Mutating a minibinder against ribonuclease VapC22

The starting design is a helical minibinder of 79 residues that sits against ribonuclease VapC22 from Pseudomonadota, mainly through its third and fourth helices. All structures and binding outcomes here are computed predictions, not experimental measurements.

Target sequence: MNLLLDTHALIWWVEDSPRLPVLAVEAIENADGRVAFSAASIWEIATKLRIGKLKMRRGLGDAVSDLSGRARLEPLAISVEHGRLAGELEGPHTDPFDRMLIAQAQLEGFAVVTSEPIFRHYRVPVVW

Starting design: QSLAELFAELYRKLSPEQQRVIDELYERYAGHPDPEYFLSALALASLRMIRGRMTPEEARERVREDERELEREERRRRR

Modelled complex:
């Protein structure tokens, strides 16, 4: 199964936080496919750190560069098609970062590591 | 399945020595205002011990570090 971490799952993974539930940690550590994080999550984190809506234990650069400490997470770029689908998604959900993760998961065939129910609404499998 | 139910399943798979460490930690954090944080930490430590990835002493130290990290988070939020 291919896994895409949502933004909070990514933060808690790099911080090795108990806020990431044991089933999510197990899924990431034992994945037999791709384990990825989105450029959209990096954008969200950087934005929220700048405006004071997020606090992190580590600096963002240090957290992202620590790919050798645990599982190797693959960075996932945003494509033109990801952008198109994220904008075209039906329904009233307005969070642009969630919309991008939904689009990427649908187009690239990911289950998303997330506590957010919205992903299931768009038929994206979730792990939590 | 709730976190408590999952933890109970994992706990039953531990050896007596492993269970003693988890019991100690559970009692230490009983009544803490954020019980889900510590229950999650104990469940993860239990799973790692079951899989041979963590010793009982490493589990004790890891959960104590998780406590210190929670305290740091709380201080950062107050600023």
């Amino acid at each position: 199964m291919n896994l895409l971490l949502d933004t909070h799952a990514l933060i808690w993974w790099v911080e090795d936080s108990p806020r990431l539930p044991v089933l999510a940690v197990e899924a990431i550590e034992n994945a037999d496919g791709r384990v990825a994080f989105s450029a959209a999550s990096i954008w969200e984190i950087a934005t929220k750190l700048r405006i004071g809506k997020l606090k992190m234990r580590r600096g963002l650069g240090d957290a992202v560069s620590d790919l050798s400490g645990r599982a190797r997470l693959e960075p996932l770029a945003i494509s033109v098609e990801h952008g198109r689908l994220a904008g075209e998604l039906e329904g009233p959900h307005t969070d642009p970062f969630d919309r991008m993760l939904i689009a990427q998961a649908q187009l690239e065939g990911f289950a998303v590591v997330t506590s957010e129910p919205i992903f299931r609404h768009y038929r994206v499998p979730v792990v939590w | 399945q709730s976190l408590a139910e999952l933890f109970a399943e994992l706990y039953r798979k531990l050896s007596p020595e492993q269970q003693r460490v988890i019991d100690e930690l559970y009692e230490r954090y009983a009544g803490h205002p954020d019980p889900e944080y510590f229950l999650s930490a104990l469940a993860l430590a239990s799973l790692r011990m079951i899989r041979g990835r963590m010793t009982p002493e490493e589990a004790r130290e890891r959960v104590r570090e998780d406590e210190r990290e929670l305290e740091r988070e709380e201080r950062r939020r107050r600023r």

Binder Y37, S40, A41 and D66 surround P18 in a target loop, while binder L6, L44 and L47 cover V22 on the adjoining target helix. Around this nonpolar centre, salt bridges reach target D16, R19, E26, E29 and R57. Each mutant is made from the best design so far, called the parent, and mutated positions are always the binder's.

1. The mutations are R to Q at position 48 and E to K at position 69. R48 forms a salt bridge with target D16, and E69 with target R57. Is predicted binding up, down or flat? Result: Down. Q48 only grazes target E29. K69 gains a salt bridge and a backbone hydrogen bond with target D16, but binder R72 now lies near the like charge of target R57. The new pairing apparently cannot make up for those lost.

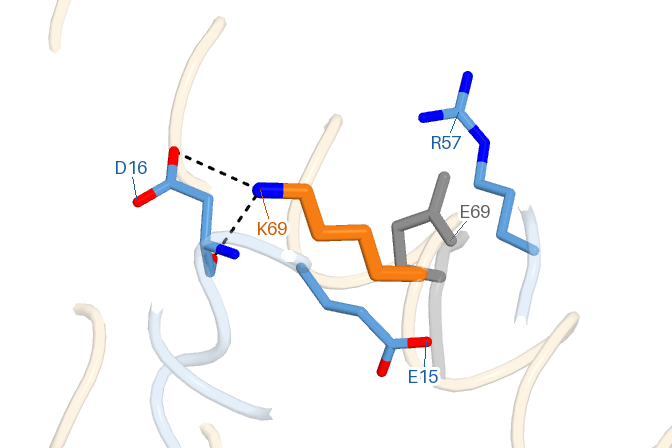
E to K at position 69, with the old side chain gray, the new one orange, and target E15, D16 and R57 blue. The close-ups each come from a single predicted structure, whose polar contacts are dashed; the text counts only contacts that most of the models share.

2. E9 has no steady target contact, while S40 rests on target P18 and hydrogen bonds to its backbone. What do E to R at position 9 and S to N at position 40 do to binding? Result: They strengthen predicted binding, and this mutant becomes the parent. N40 hydrogen bonds to the backbone of target P18, L20 and V22 and lies against P21. R9 finds no steady partner, so the amide's fit to exposed backbone is the likelier cause, though neither mutation is tested alone.

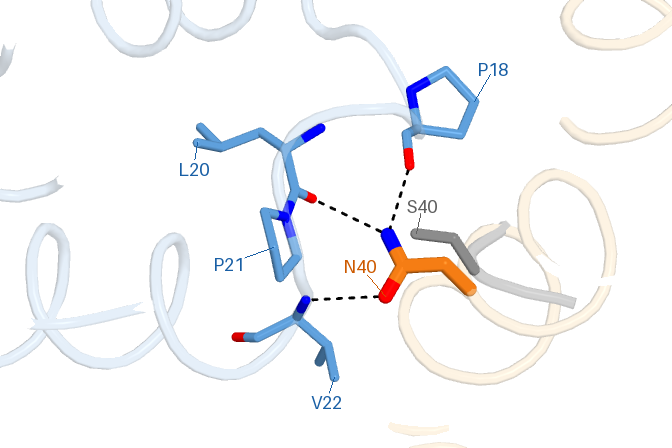
S to N at position 40, with target P18, L20, P21 and V22.

3. R51 pairs with target E26, and D66 rests on target P18. Predict the consequence of R to K at position 51 and D to L at position 66 for target engagement. Result: Probably no change, so the parent stays. K51 merely brushes target E26, E29 and N30, while L66 keeps the proline contact. Either the lost salt bridge matters little or the leucine offsets it.

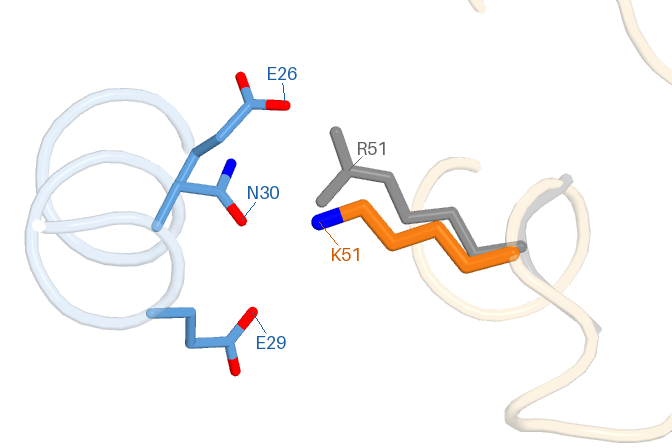
R to K at position 51, with target E26, E29 and N30.

4. Y37 lies against target P18 and R19, and D66 touches the same proline. Up, down or flat: binding after Y to W at position 37 and D to L at position 66? Result: Flat in the prediction. Both new residues keep those contacts, although binder E73 loses its salt bridge to target R19. One large aromatic ring seems able to replace another here.

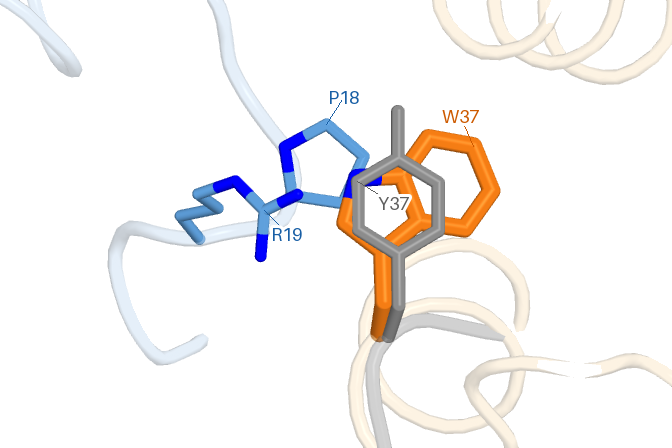
Y to W at position 37, with target P18 and R19.

5. This mutant has Y to D at position 37 and R to N at position 48, replacing the ring on target P18 and R19 and a salt bridge to target D16. What happens to binding? Result: It is predicted to weaken. Neither new residue holds a contact. Binder D34 loses target R19, binder A41 loses target P18, and binder R51 trades its bridge to target E26 for a hydrogen bond to N30. The short polar replacements probably cannot span the gap.

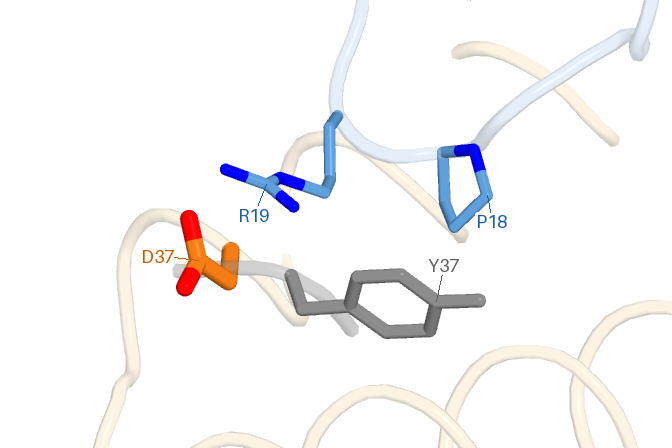
Y to D at position 37, with target P18 and R19.

6. Y37 and A41 both touch target P18, and the tyrosine also meets target R19. Predict the effect of Y to H at position 37 and A to G at position 41. Result: Probably weaker engagement. H37 keeps only target R19, G41 makes no steady contact, and binder D34 and R76 lose target R19 and K55, respectively. Uncovering the proline is a plausible cost, and glycine may also loosen the helix.

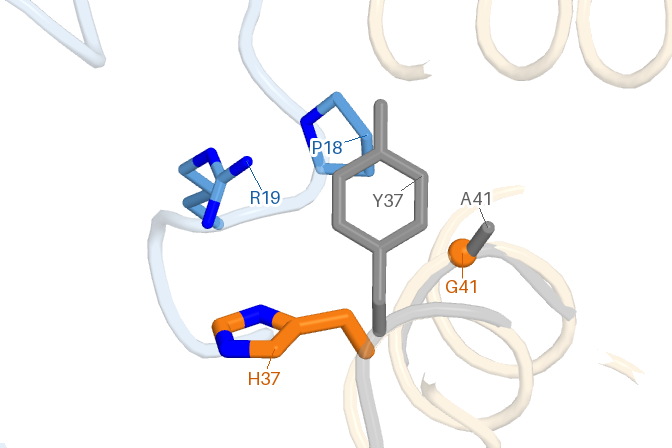
Y to H at position 37 and A to G at position 41, with target P18 and R19.

7. N40 bonds to the target backbone, and L44 covers target V22 and V25. Is binding up, down or flat after N to Q at position 40 and L to R at position 44? Result: Flat, as modelled. Q40 still touches target P21 but hydrogen bonds only to V22. R44 lies on target P18 and bonds to the backbone of L20, perhaps making up for what the longer amide gives away.

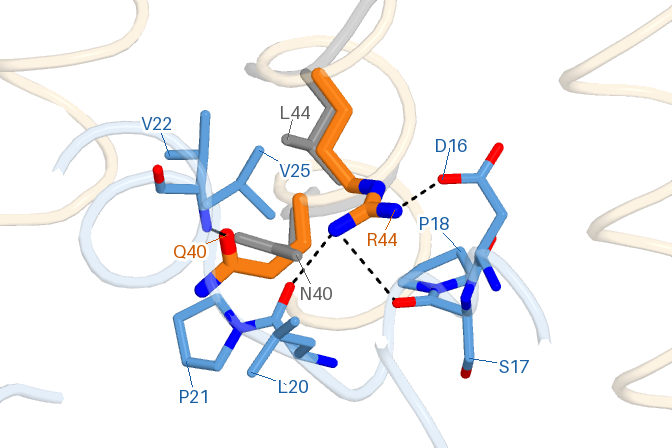
N to Q at position 40 and L to R at position 44, with target P18, L20, P21, V22 and V25.

8. L44 contacts target V22 and V25, and L47 contacts target V22 and E26. What do L to M at position 44 and L to P at position 47 do to binding? Result: They greatly weaken predicted binding, and no reliable placement on the target emerges. Proline lacks the backbone NH that a helix needs and may distort binder helix 3, although the methionine could contribute.

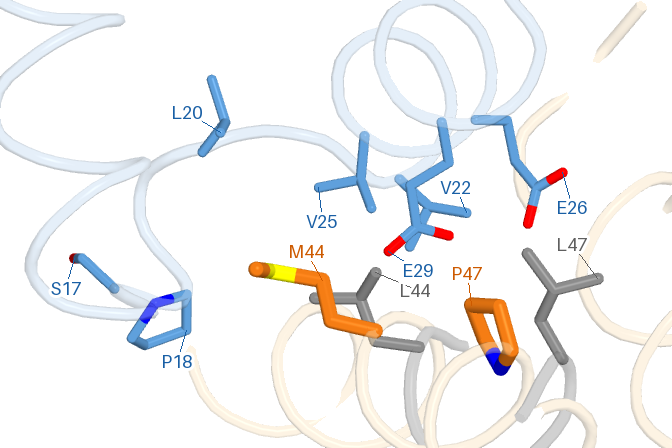
L to M at position 44 and L to P at position 47, with target P18, V22, V25 and E26.

9. L70 grazes target R19, and E73 forms a salt bridge with it. Predict engagement after L to P at position 70 and E to I at position 73. Result: Probably weaker. The binder shifts, with P70 out of steady contact and I73 against target H8, I11 and L54. Binder R76 leaves target K55, and binder R77 moves away from target R19. A distorted helix 4 or the missing bridge may outweigh the new packing.

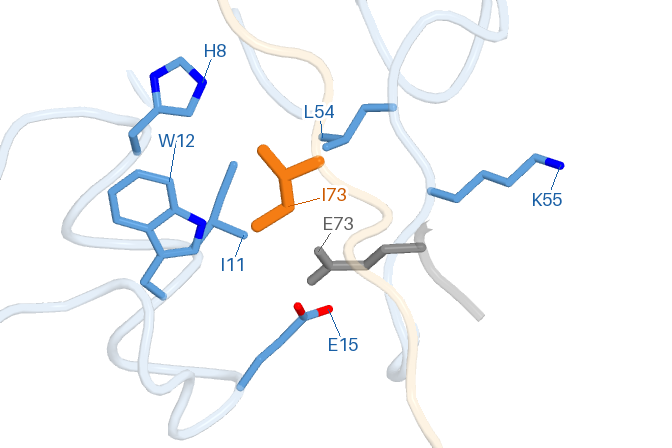
E to I at position 73, with the old binder laid onto the new pose beside target H8, I11 and L54.

10. R53 pairs with target E29, and R76 leans on target K55. Up, down or flat: binding after R to L at position 53 and R to Q at position 76? Result: Predicted to be flat. L53 has no steady contact, Q76 only skims target K55, and binder R72 comes near target R57. These peripheral contacts appear dispensable.

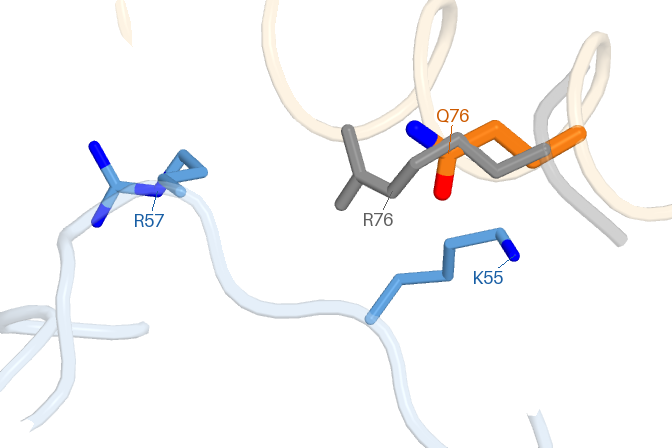
R to Q at position 76, with target K55 and R57.

11. Neither A8 nor S15 has a lasting target contact. What do A to E at position 8 and S to T at position 15 do to binding? Result: Nothing notable; predicted binding holds steady. The new residues also stay off the target, which probably explains the tolerance. Mutant 2 remains the parent.

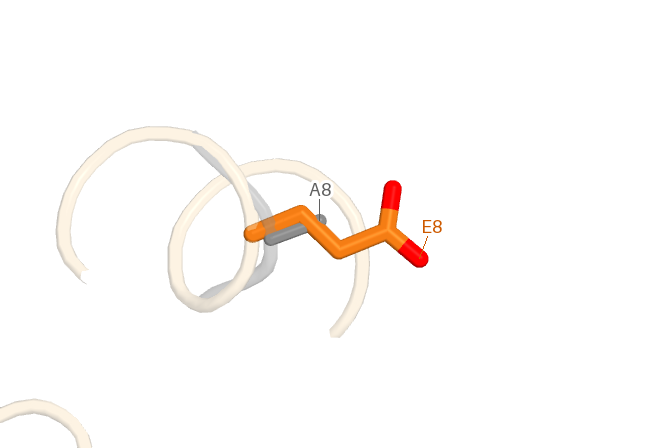
A to E at position 8, with no target residue close enough to draw.

12. R48 and R51 form salt bridges with target D16 and E26, respectively. Predict the consequence of R to E at position 48 and R to W at position 51. Result: Probably much weaker engagement, with no trustworthy bound structure. A likely reason is charge: the mutations remove positive groups facing acidic target residues and put a carboxylate where target D16 could repel it.

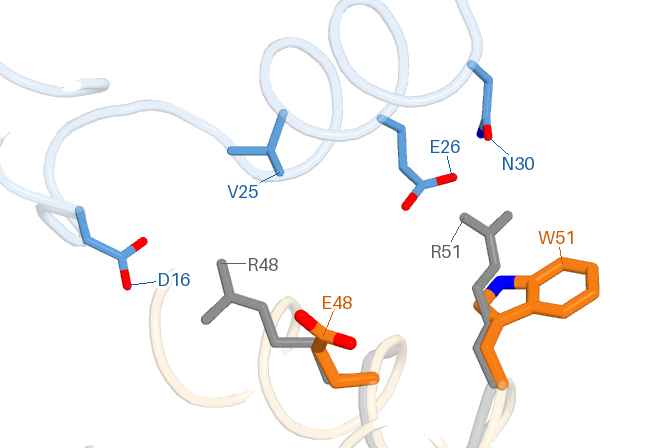
R to E at position 48 and R to W at position 51, laid onto the parent's pose beside target D16, V25, E26 and N30.

13. L70 lightly touches target R19, and R77 puts a like charge near it. Is binding up, down or flat after L to V at position 70 and R to G at position 77? Result: Flat, by prediction. V70 keeps the light touch, G77 has no steady contact, and binder E69 stops packing against target R57. Any relief from repulsion seems small or is offset.

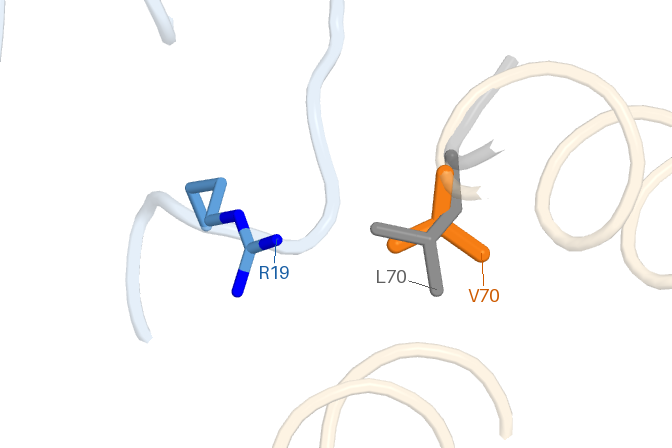
L to V at position 70, with target R19.

14. A8 is off the interface, and R51 pairs with target E26. What do A to E at position 8 and R to K at position 51 do to binding? Result: They strengthen predicted binding, and this mutant becomes the parent. K51 forms a salt bridge with target E29, while E8 has no steady partner. Each mutation also appears in a mutant with a flat outcome (3 and 11), so neither earns the credit alone, and the contacts do not fully explain the gain.

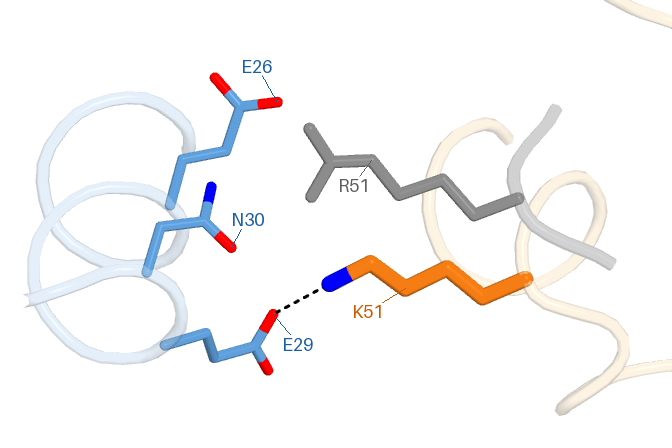
R to K at position 51, with target E26, E29 and N30.

15. L6 rests on target V22 and L23, and N40 bonds to the backbone of target P18, L20 and V22. Predict engagement after L to F at position 6 and N to V at position 40. Result: Probably far weaker, and the binder cannot be placed with confidence. Valine cannot make the amide's hydrogen bonds, and phenylalanine may crowd the target helix. Either could be responsible.

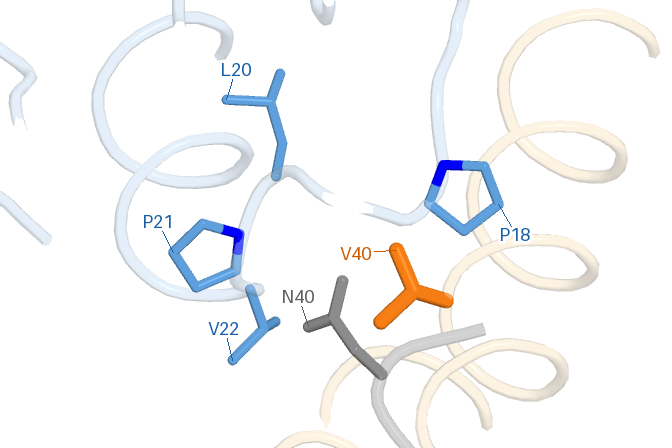
N to V at position 40, with target P18, L20, P21 and V22.

16. S2 has no steady contact, while L6 meets target V22 and L23. Up, down or flat: binding after S to T at position 2 and L to A at position 6? Result: Predicted binding is up by a large margin, making this mutant the parent. A6 still touches target L23, T2 brushes it, and binder Q1 now settles against it. A smaller residue at position 6 may let the binder's N terminus fit better, though the two mutations are not separated.

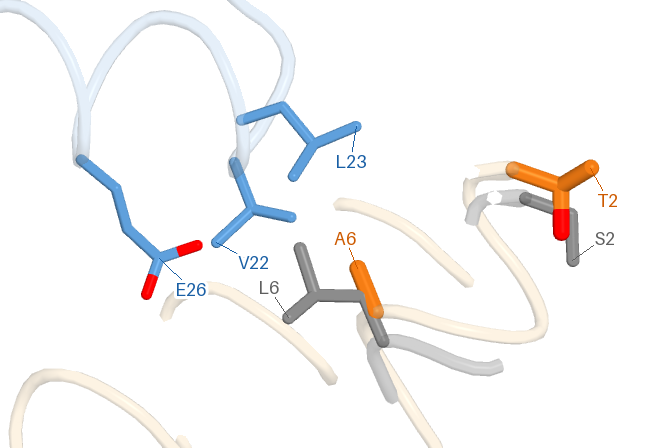
S to T at position 2 and L to A at position 6, with target V22, L23 and E26.

17. A43 sits against target V22, and E73 pairs with target R19. What do A to L at position 43 and E to I at position 73 do to binding? Result: They weaken modelled binding. L43 keeps its contact, but I73 scarcely reaches target R19. Binder A41 gains target P18, while binder A6 loses target L23. The lost salt bridge is a suspect shared with mutant 9, and the bulkier leucine may also nudge helix 1 away.

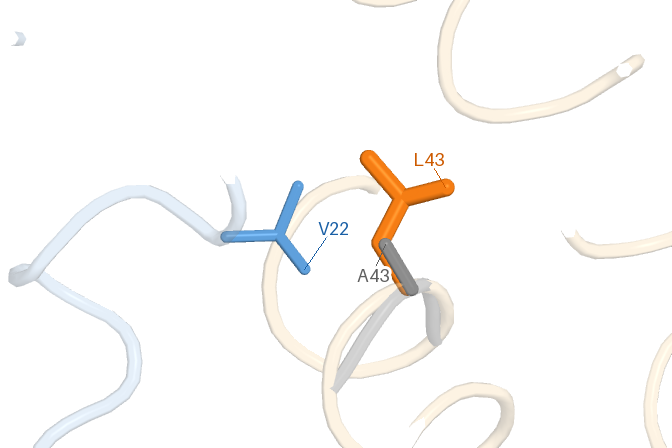
A to L at position 43, with target V22.

18. A43 touches target V22, and L44 nestles among target P18, V22 and V25. Predict the consequence of A to P at position 43 and L to F at position 44. Result: Probably much weaker engagement, with no dependable pose. As in mutant 8, proline may disrupt helix 3, and the rigid phenyl ring may also fit poorly in the leucine's place.

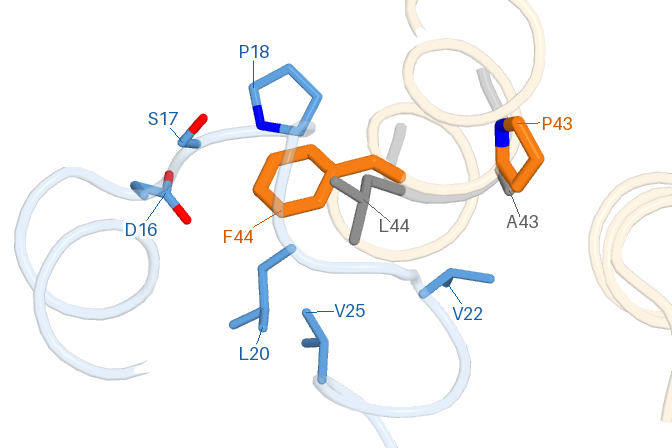
A to P at position 43 and L to F at position 44, with target P18, L20, V22 and V25.

19. N40 hydrogen bonds to the target backbone, and R48 pairs with target D16. Is binding up, down or flat after N to I at position 40 and R to L at position 48? Result: Sharply down in the prediction, which leaves the binder's position uncertain. Hydrocarbon side chains can supply neither polar interaction, which likely explains the drop.

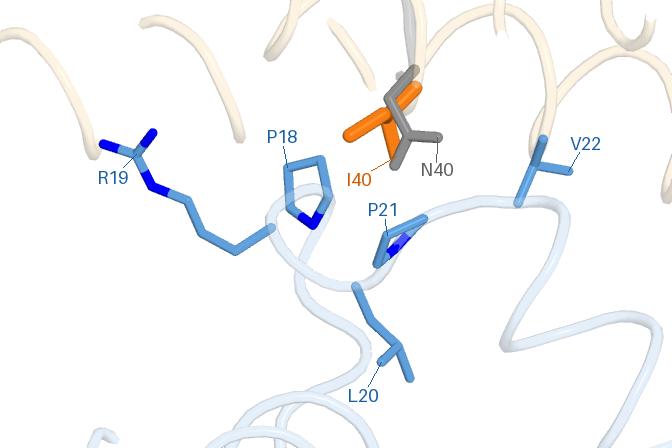
N to I at position 40, laid onto the parent's pose beside target P18, R19, L20, P21 and V22.

The best design overall is mutant 16, predicted to bind far better than the start and with a confidently modelled interface. It carries R9 and N40 from mutant 2, E8 and K51 from mutant 14, and its own T2 and A6. In this complex, binder R9 forms a salt bridge with target E26.

Final design: QTLAEAFERLYRKLSPEQQRVIDELYERYAGHPDPEYFLNALALASLRMIKGRMTPEEARERVREDERELEREERRRRR

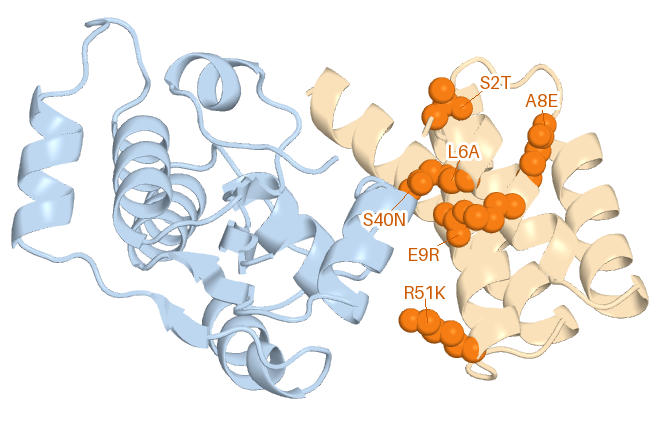
The whole final complex, with the target pale blue, the binder pale orange and side chains that differ from the start as orange spheres.

The predictions favor a binder whose third helix covers target P18 and V22 and hydrogen bonds to the backbone between them. Because the mutations come in pairs, preferences at single positions are inferences. Asparagine suits binder position 40, although glutamine is tolerated alongside arginine at 44. Around it, the favored residues are a large aromatic at 37, alanine at 41 and 43, and leucine at 44 and 47. Near target L23, alanine at binder position 6 with threonine at 2 fares best.

The predictions also favor complementary charges at the rim: arginine at binder positions 48 and 62 for target D16, acidic residues at 34 and 73 for target R19, and basic residues at 9 and 51 for target E26 and E29. The case for positions 34 and 62 rests on contacts alone, while 53, 66, 76 and 77 appear tolerant of change. The features to avoid are those of the mutants predicted to bind worse: proline in the contacting helices, a branched hydrocarbon at 40, a smaller polar residue at 37, and loss of the charge at 48 or 73.